User: The target is an ACT domain-containing protein from Pseudonocardiaceae.

Target sequence: MSLDVGSASYHIRSARPSFPARRRIATYFTGGVDGLLALSAALRQGGYRVQDLSVDVRDGVTEGSMVCTVLISDGGVEPLLDHLRALPPVVSSELL

Starting antibody Fv, numbered sequentially along each chain: VH: QVQLVQSGAEVKKPGASVKVSCKGSGYTFRNYDIHWVRQAPGQRLEWIGEIWRADLYAKYNQKFKGRVTLTVDISASTAYMELSSLRSEDTAVYYCARNPDEDGNDILAIWGQGTLVTVSS VL: DVVMTQSPLSLPVTPGEPASISCRSSQSVEFYGDFTFLNWYLQKPGQSPQLLIYGASYRASGVPDRFSGSGSGTDFTLKISRVEAEDVGVYYCMQSLELPLTFGQGTKVEIK

Advisor: Every gain, loss or neutral effect described here, like every structure, is a computational estimate rather than a measurement.

User: With the starting design as the template, what comes of heavy A to G at position 54, D to S at position 103 and N to S at position 105?

Advisor: This variant is predicted to bind about as well, so the template stays. Heavy G54 loses the alanine's contact with target L96, and heavy S105 gives up the asparagine's hydrogen bond to the backbone of target R22. The binder repositions, and heavy S103 gains a backbone hydrogen bond to target R23, which may offset those losses.

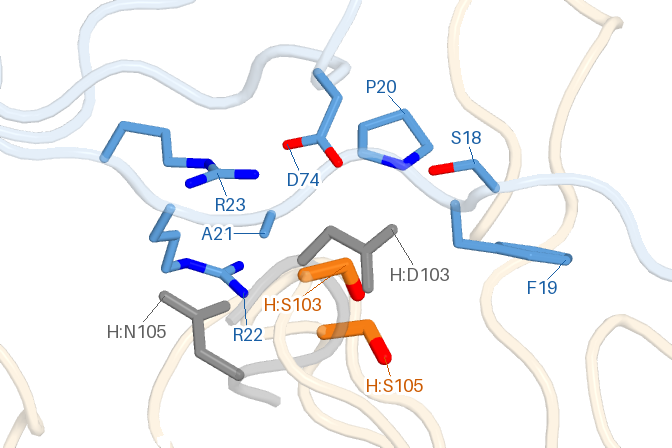
Heavy D to S at position 103 and N to S at position 105 near target R22 and R23, with old side chains gray, new ones orange and target residues blue. Throughout, dashed lines are the polar contacts of just the one model drawn; the text counts only contacts that most of the models share.

User: What about light Y to F at position 54 and E to D at position 98?

Advisor: Predicted binding hardly changes, and neither edit is kept. Light F54, in the framework, still rests against target F19 but no longer meets I12. In CDR-L3, light D98 preserves the salt bridge to target R49, suggesting that either acid can serve there.

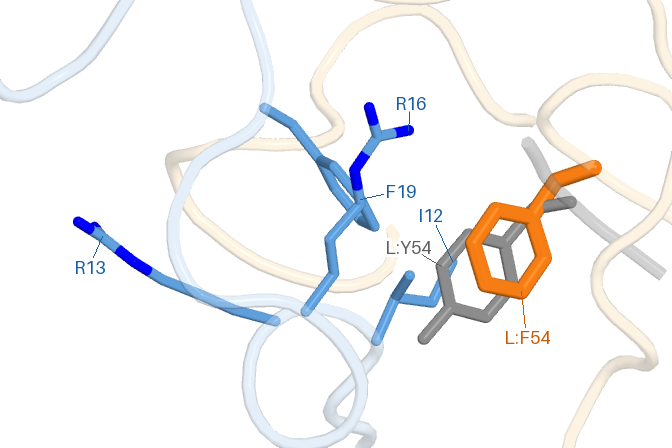
Light Y to F at position 54, with target I12, R13, R16 and F19.

User: And light L to Y at position 99?

Advisor: It is predicted to bind better and becomes the template. The leucine lies against target R22 and Q51. Tyrosine keeps both contacts and adds a hydrogen bond to R22, so a ring with a polar tip seems to suit these polar neighbours. Elsewhere, hydrogen bonds form from heavy Y57 to target D52 and from the light L97 backbone to target Q51, while heavy D106 loses its salt bridge to target R22.

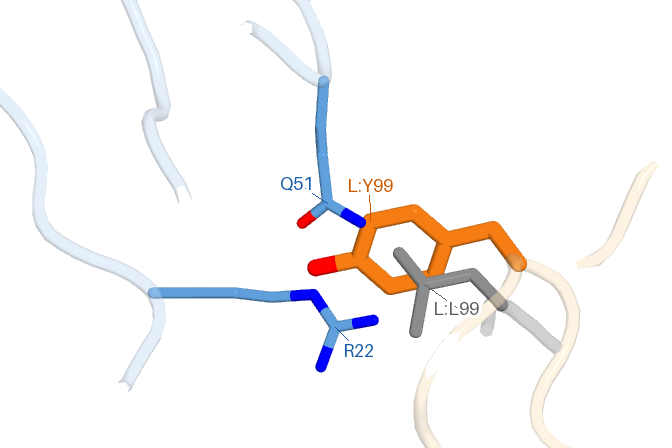
Light L to Y at position 99, with target R22 and Q51.

User: How do light Y to E at position 32 and F to Y at position 35 fare?

Advisor: With both, the design is predicted to bind better, and they join the template. Light Y32 hydrogen-bonds to the backbone of target G47, whereas E32 has no lasting partner. Light Y35 covers target F19 and P20, as the phenylalanine does. These local contacts don't explain the gain. A new salt bridge from heavy D103 to target R13 may contribute, though one from heavy D101 to target R16 disappears.

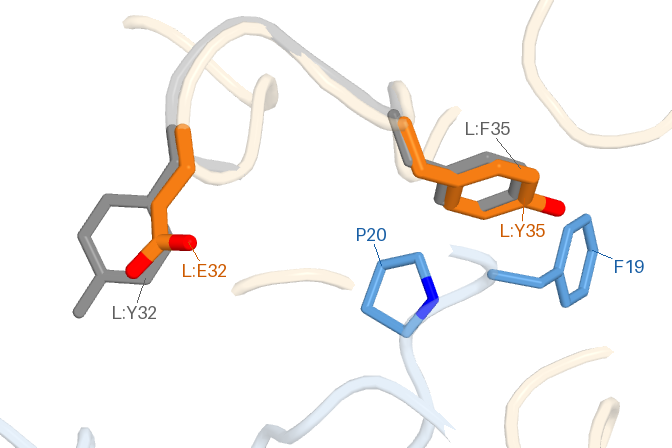
Light F to Y at position 35 and Y to E at position 32, with target F19 and P20 and the old binder laid onto the new pose.

User: What happens with heavy D to L at position 101, heavy N to V at position 105 and light L to T at position 97?

Advisor: The variant is predicted to bind far worse and is dropped. Heavy D101 hydrogen-bonds to the backbone of target I12 and R13, which a leucine side chain cannot do. The binder moves, and heavy D103 loses its salt bridges to target R13 and R23. Heavy V105 gains contact with target A21, and light T97 adds a backbone hydrogen bond to target R49. The lost polar contacts of CDR-H3 plausibly outweigh these gains, but no edit is isolated.

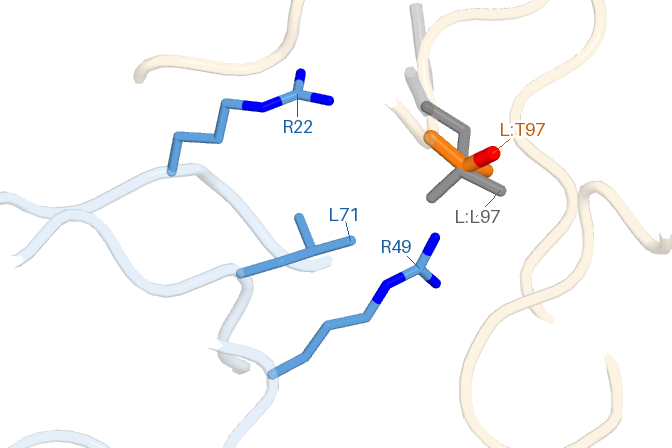
Light L to T at position 97, with target R22, R49 and L71.

User: What about light Y to F at position 35 and Y to L at position 99?

Advisor: This pair is predicted to bind worse, so both tyrosines stay. Either ring at light position 35 meets target F19 and P20. Light L99, however, loses the tyrosine's hydrogen bond to target R22 and its contact with R22 and Q51 as the binder resettles. That makes position 99 the likelier cause.

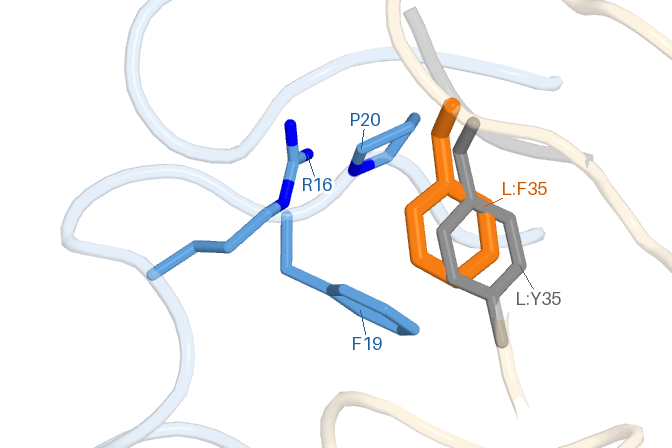
Light Y to F at position 35, with target R16, F19 and P20.

User: And heavy W to F at position 52, heavy D to S at position 103 and light L to F at position 101?

Advisor: The combination is predicted to bind better and is the new template. Light F101 reaches target R22, where the leucine has no stable contact, and aromatic rings often pair well with arginine's flat, charged end. Heavy F52 keeps the tryptophan's contacts with target R22 and R24 but not T69. Heavy S103 surrenders the salt bridges to target R13 and R23, yet also removes a negative charge near target D74. Any of the edits could contribute.

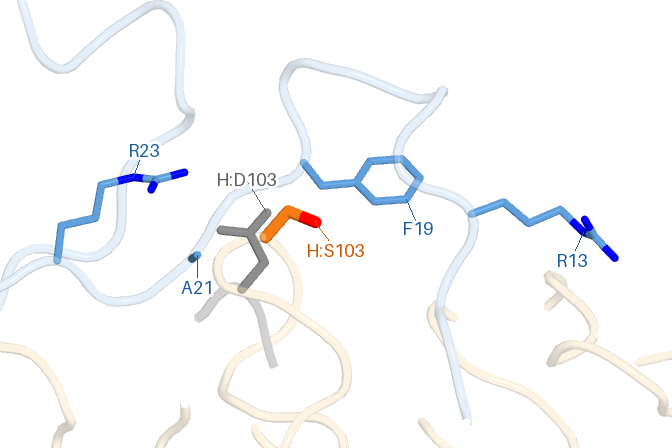
Heavy D to S at position 103, with target R13, F19, A21 and R23.

User: What follows from heavy F to W at position 52, light Y to F at position 35 and light F to L at position 101?

Advisor: The design is then predicted to bind far worse, and the template stands. Heavy W52 regains target T69 and light F35 keeps the same neighbours, but light L101 falls away from target R22. In the altered arrangement, heavy Y57 also lets go of target D52. Heavy S103 is still present, so the reverted residues seem to matter as a group, though their separate shares are unclear.

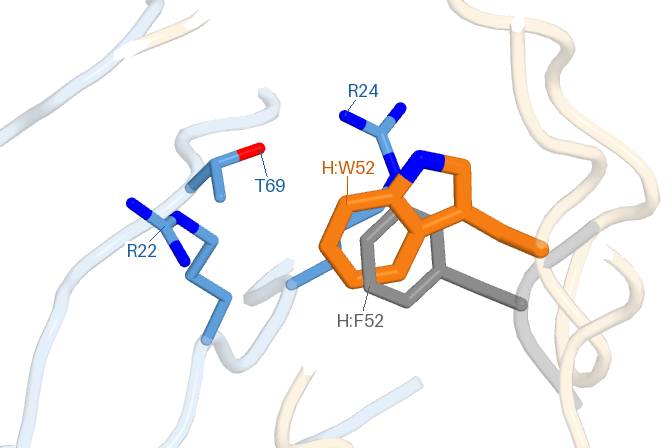
Heavy F to W at position 52, with target R22, R24 and T69.

User: How does light F to L at position 31 do?

Advisor: It is predicted to bind worse, so phenylalanine remains. The CDR-L1 ring spans target P20, R49 and L71, while leucine reaches only P20. The binder also adjusts, separating heavy N105 from target R22. A smaller hydrophobic side chain apparently cannot cover this patch as well.

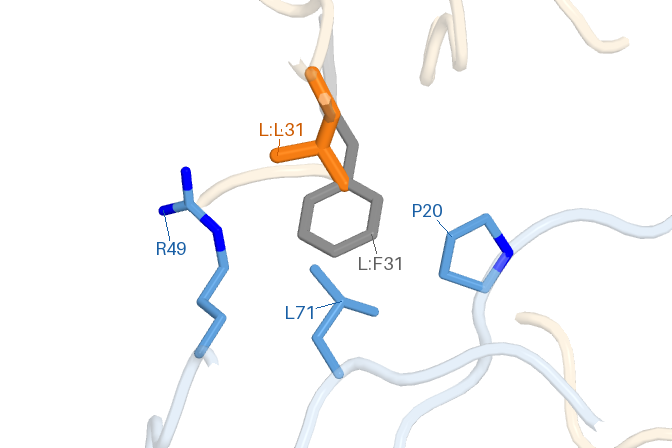
Light F to L at position 31, with target P20, R49 and L71.

User: What about heavy D to P at position 55?

Advisor: With proline, the design is predicted to bind far worse, and the edit is discarded. Heavy D55 forms a salt bridge with target R24 and touches L96. Proline keeps L96 and adds target V67, but has no charge to offer R24, which also loses contact with heavy A54 as the binder moves. The missing charge pair is a likely cause, and proline may also distort CDR-H2.

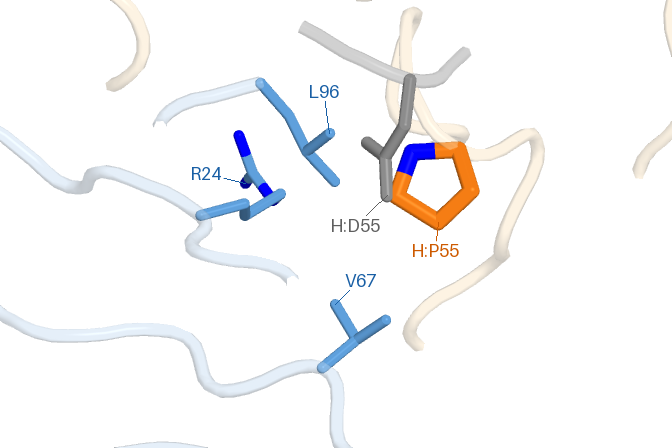
Heavy D to P at position 55, with target R24, V67 and L96.

User: And heavy E to R at position 102?

Advisor: Predicted binding is about level, leaving the template as it is. Heavy E102 sits near the like charge of target D74, so reversing it might seem useful. But the binder shifts, and the arginine only grazes target A21, R23 and D74. With positive R23 nearby, it may simply exchange one repulsion for another.

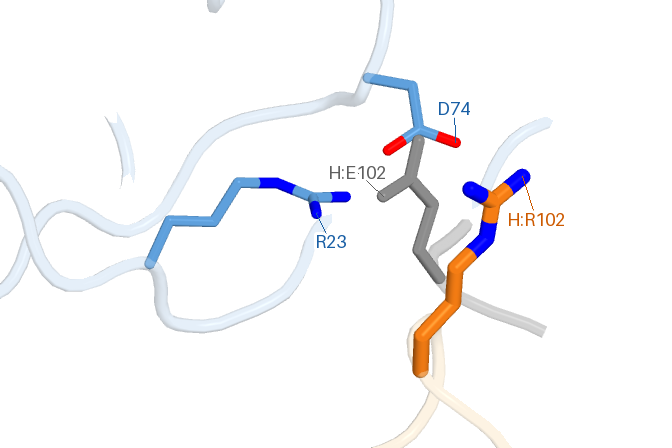
Heavy E to R at position 102, with target R23 and D74.

User: What does light S to W at position 96 do?

Advisor: The variant is predicted to bind much like the template and is not kept. Both residues hydrogen-bond to target R22 through their backbone, which needs no particular side chain. Tryptophan adds contact with target F19, but in the adjusted complex light Y58 loses F19 and heavy N105 loses target R22. The added bulk appears to trade contacts without a net gain.

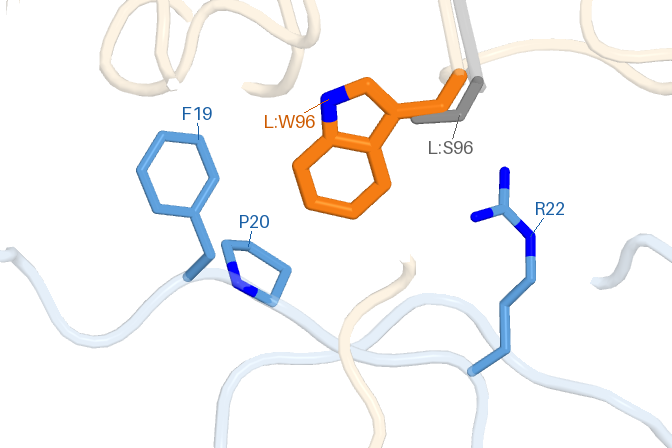
Light S to W at position 96, with target F19, P20 and R22.

User: How about heavy F to T at position 52 with light F to I at position 31?

Advisor: That variant is predicted to bind far worse, so both rings stay. Heavy T52 only brushes target R24, where phenylalanine lies against both R22 and R24. Light I31 keeps target R49 and L71 but misses P20. The binder moves too, and light Y99 loses target Q51. Both smaller side chains cover less of the target, and either could drive the decline.

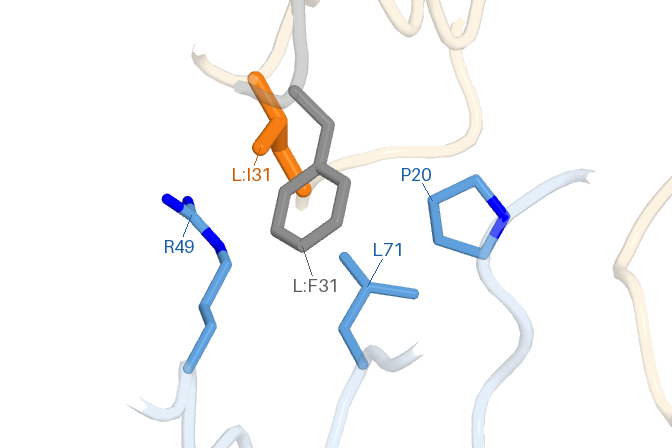
Light F to I at position 31, with target P20, R49 and L71.

User: What comes of heavy P to Y at position 100 and light Y to T at position 99?

Advisor: Together they give a design predicted to bind far worse, and neither is carried forward. Heavy Y100 meets target R16 in place of the proline's partner, I12. Light T99 scarcely reaches target R22, losing the tyrosine's hydrogen bond and its contact with Q51. The repositioned binder gains salt bridges from heavy E50 to target R22 and heavy D101 to target R16, which apparently do not compensate.

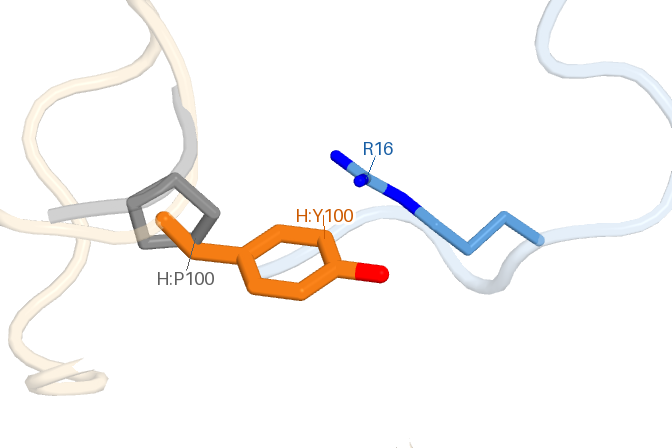
Heavy P to Y at position 100, with target R16 and the old binder laid onto the new pose.

User: And heavy Y to N at position 57?

Advisor: It is predicted to bind far worse, and the template keeps tyrosine. Heavy Y57 lies against target R24 and D52 and hydrogen-bonds to D52, while asparagine makes only glancing contact with R24. As the binder shifts, heavy F52 and N105 also lose target R22. Polarity alone seems insufficient without the ring's reach and surface.

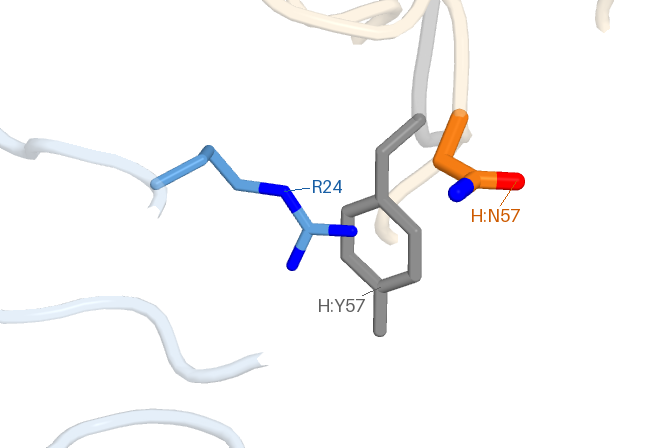
Heavy Y to N at position 57, with target R24.

User: What about light Y to L at position 99 on its own?

Advisor: The leucine variant is predicted to bind far worse, so tyrosine stays. Leucine only skims target R22 and Q51 and cannot supply the side-chain hydrogen bond to R22. The binder moves, also breaking the hydrogen bonds from heavy Y57 to target D52 and heavy N105 to target R22. This suggests that light Y99 helps seat both chains.

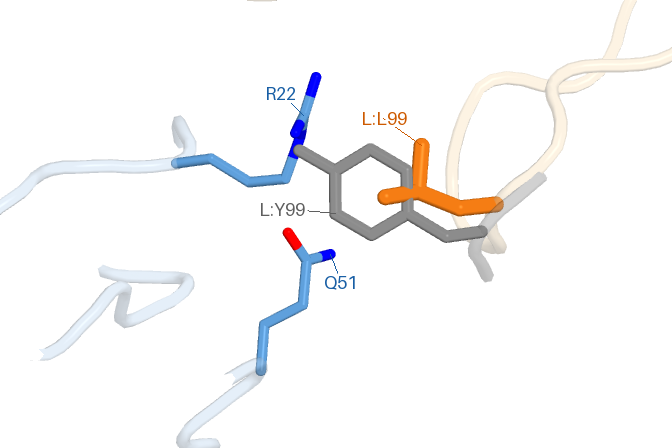
Light Y to L at position 99, with target R22 and Q51.

User: Which design comes out best, and what does this target want from a binder?

Advisor: The best is the current template, predicted to bind far better than the start. It carries heavy W to F at position 52 and D to S at position 103, plus light Y to E at position 32, F to Y at position 35, L to Y at position 99 and L to F at position 101.

Its sequence: VH: QVQLVQSGAEVKKPGASVKVSCKGSGYTFRNYDIHWVRQAPGQRLEWIGEIFRADLYAKYNQKFKGRVTLTVDISASTAYMELSSLRSEDTAVYYCARNPDESGNDILAIWGQGTLVTVSS VL: DVVMTQSPLSLPVTPGEPASISCRSSQSVEFEGDYTFLNWYLQKPGQSPQLLIYGASYRASGVPDRFSGSGSGTDFTLKISRVEAEDVGVYYCMQSLEYPFTFGQGTKVEIK

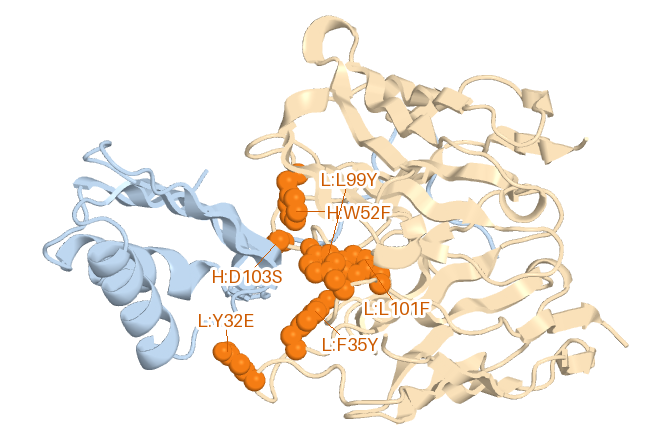
The whole final complex, with the target pale blue, the binder pale orange and side chains that differ from the start as orange spheres.

The predictions favor aromatic side chains around the target's strand residues R22 and R24. The clearest cases are light Y99 and heavy Y57, which combine ring contact with hydrogen bonds to target R22 and D52, respectively. Heavy F52 and light F101 fit the pattern, though their support comes from combined edits. Also favored are an acid at heavy position 55, facing target R24, and a ring at light position 31, spanning target P20, R49 and L71.

The predictions argue against replacing these rings with smaller side chains or putting proline at heavy position 55. They show no benefit from extra bulk at light position 96 or charge reversal at heavy position 102. Nor is a salt bridge worth pursuing for its own sake, since the one from heavy D106 to target R22 repeatedly appears in variants predicted to bind worse.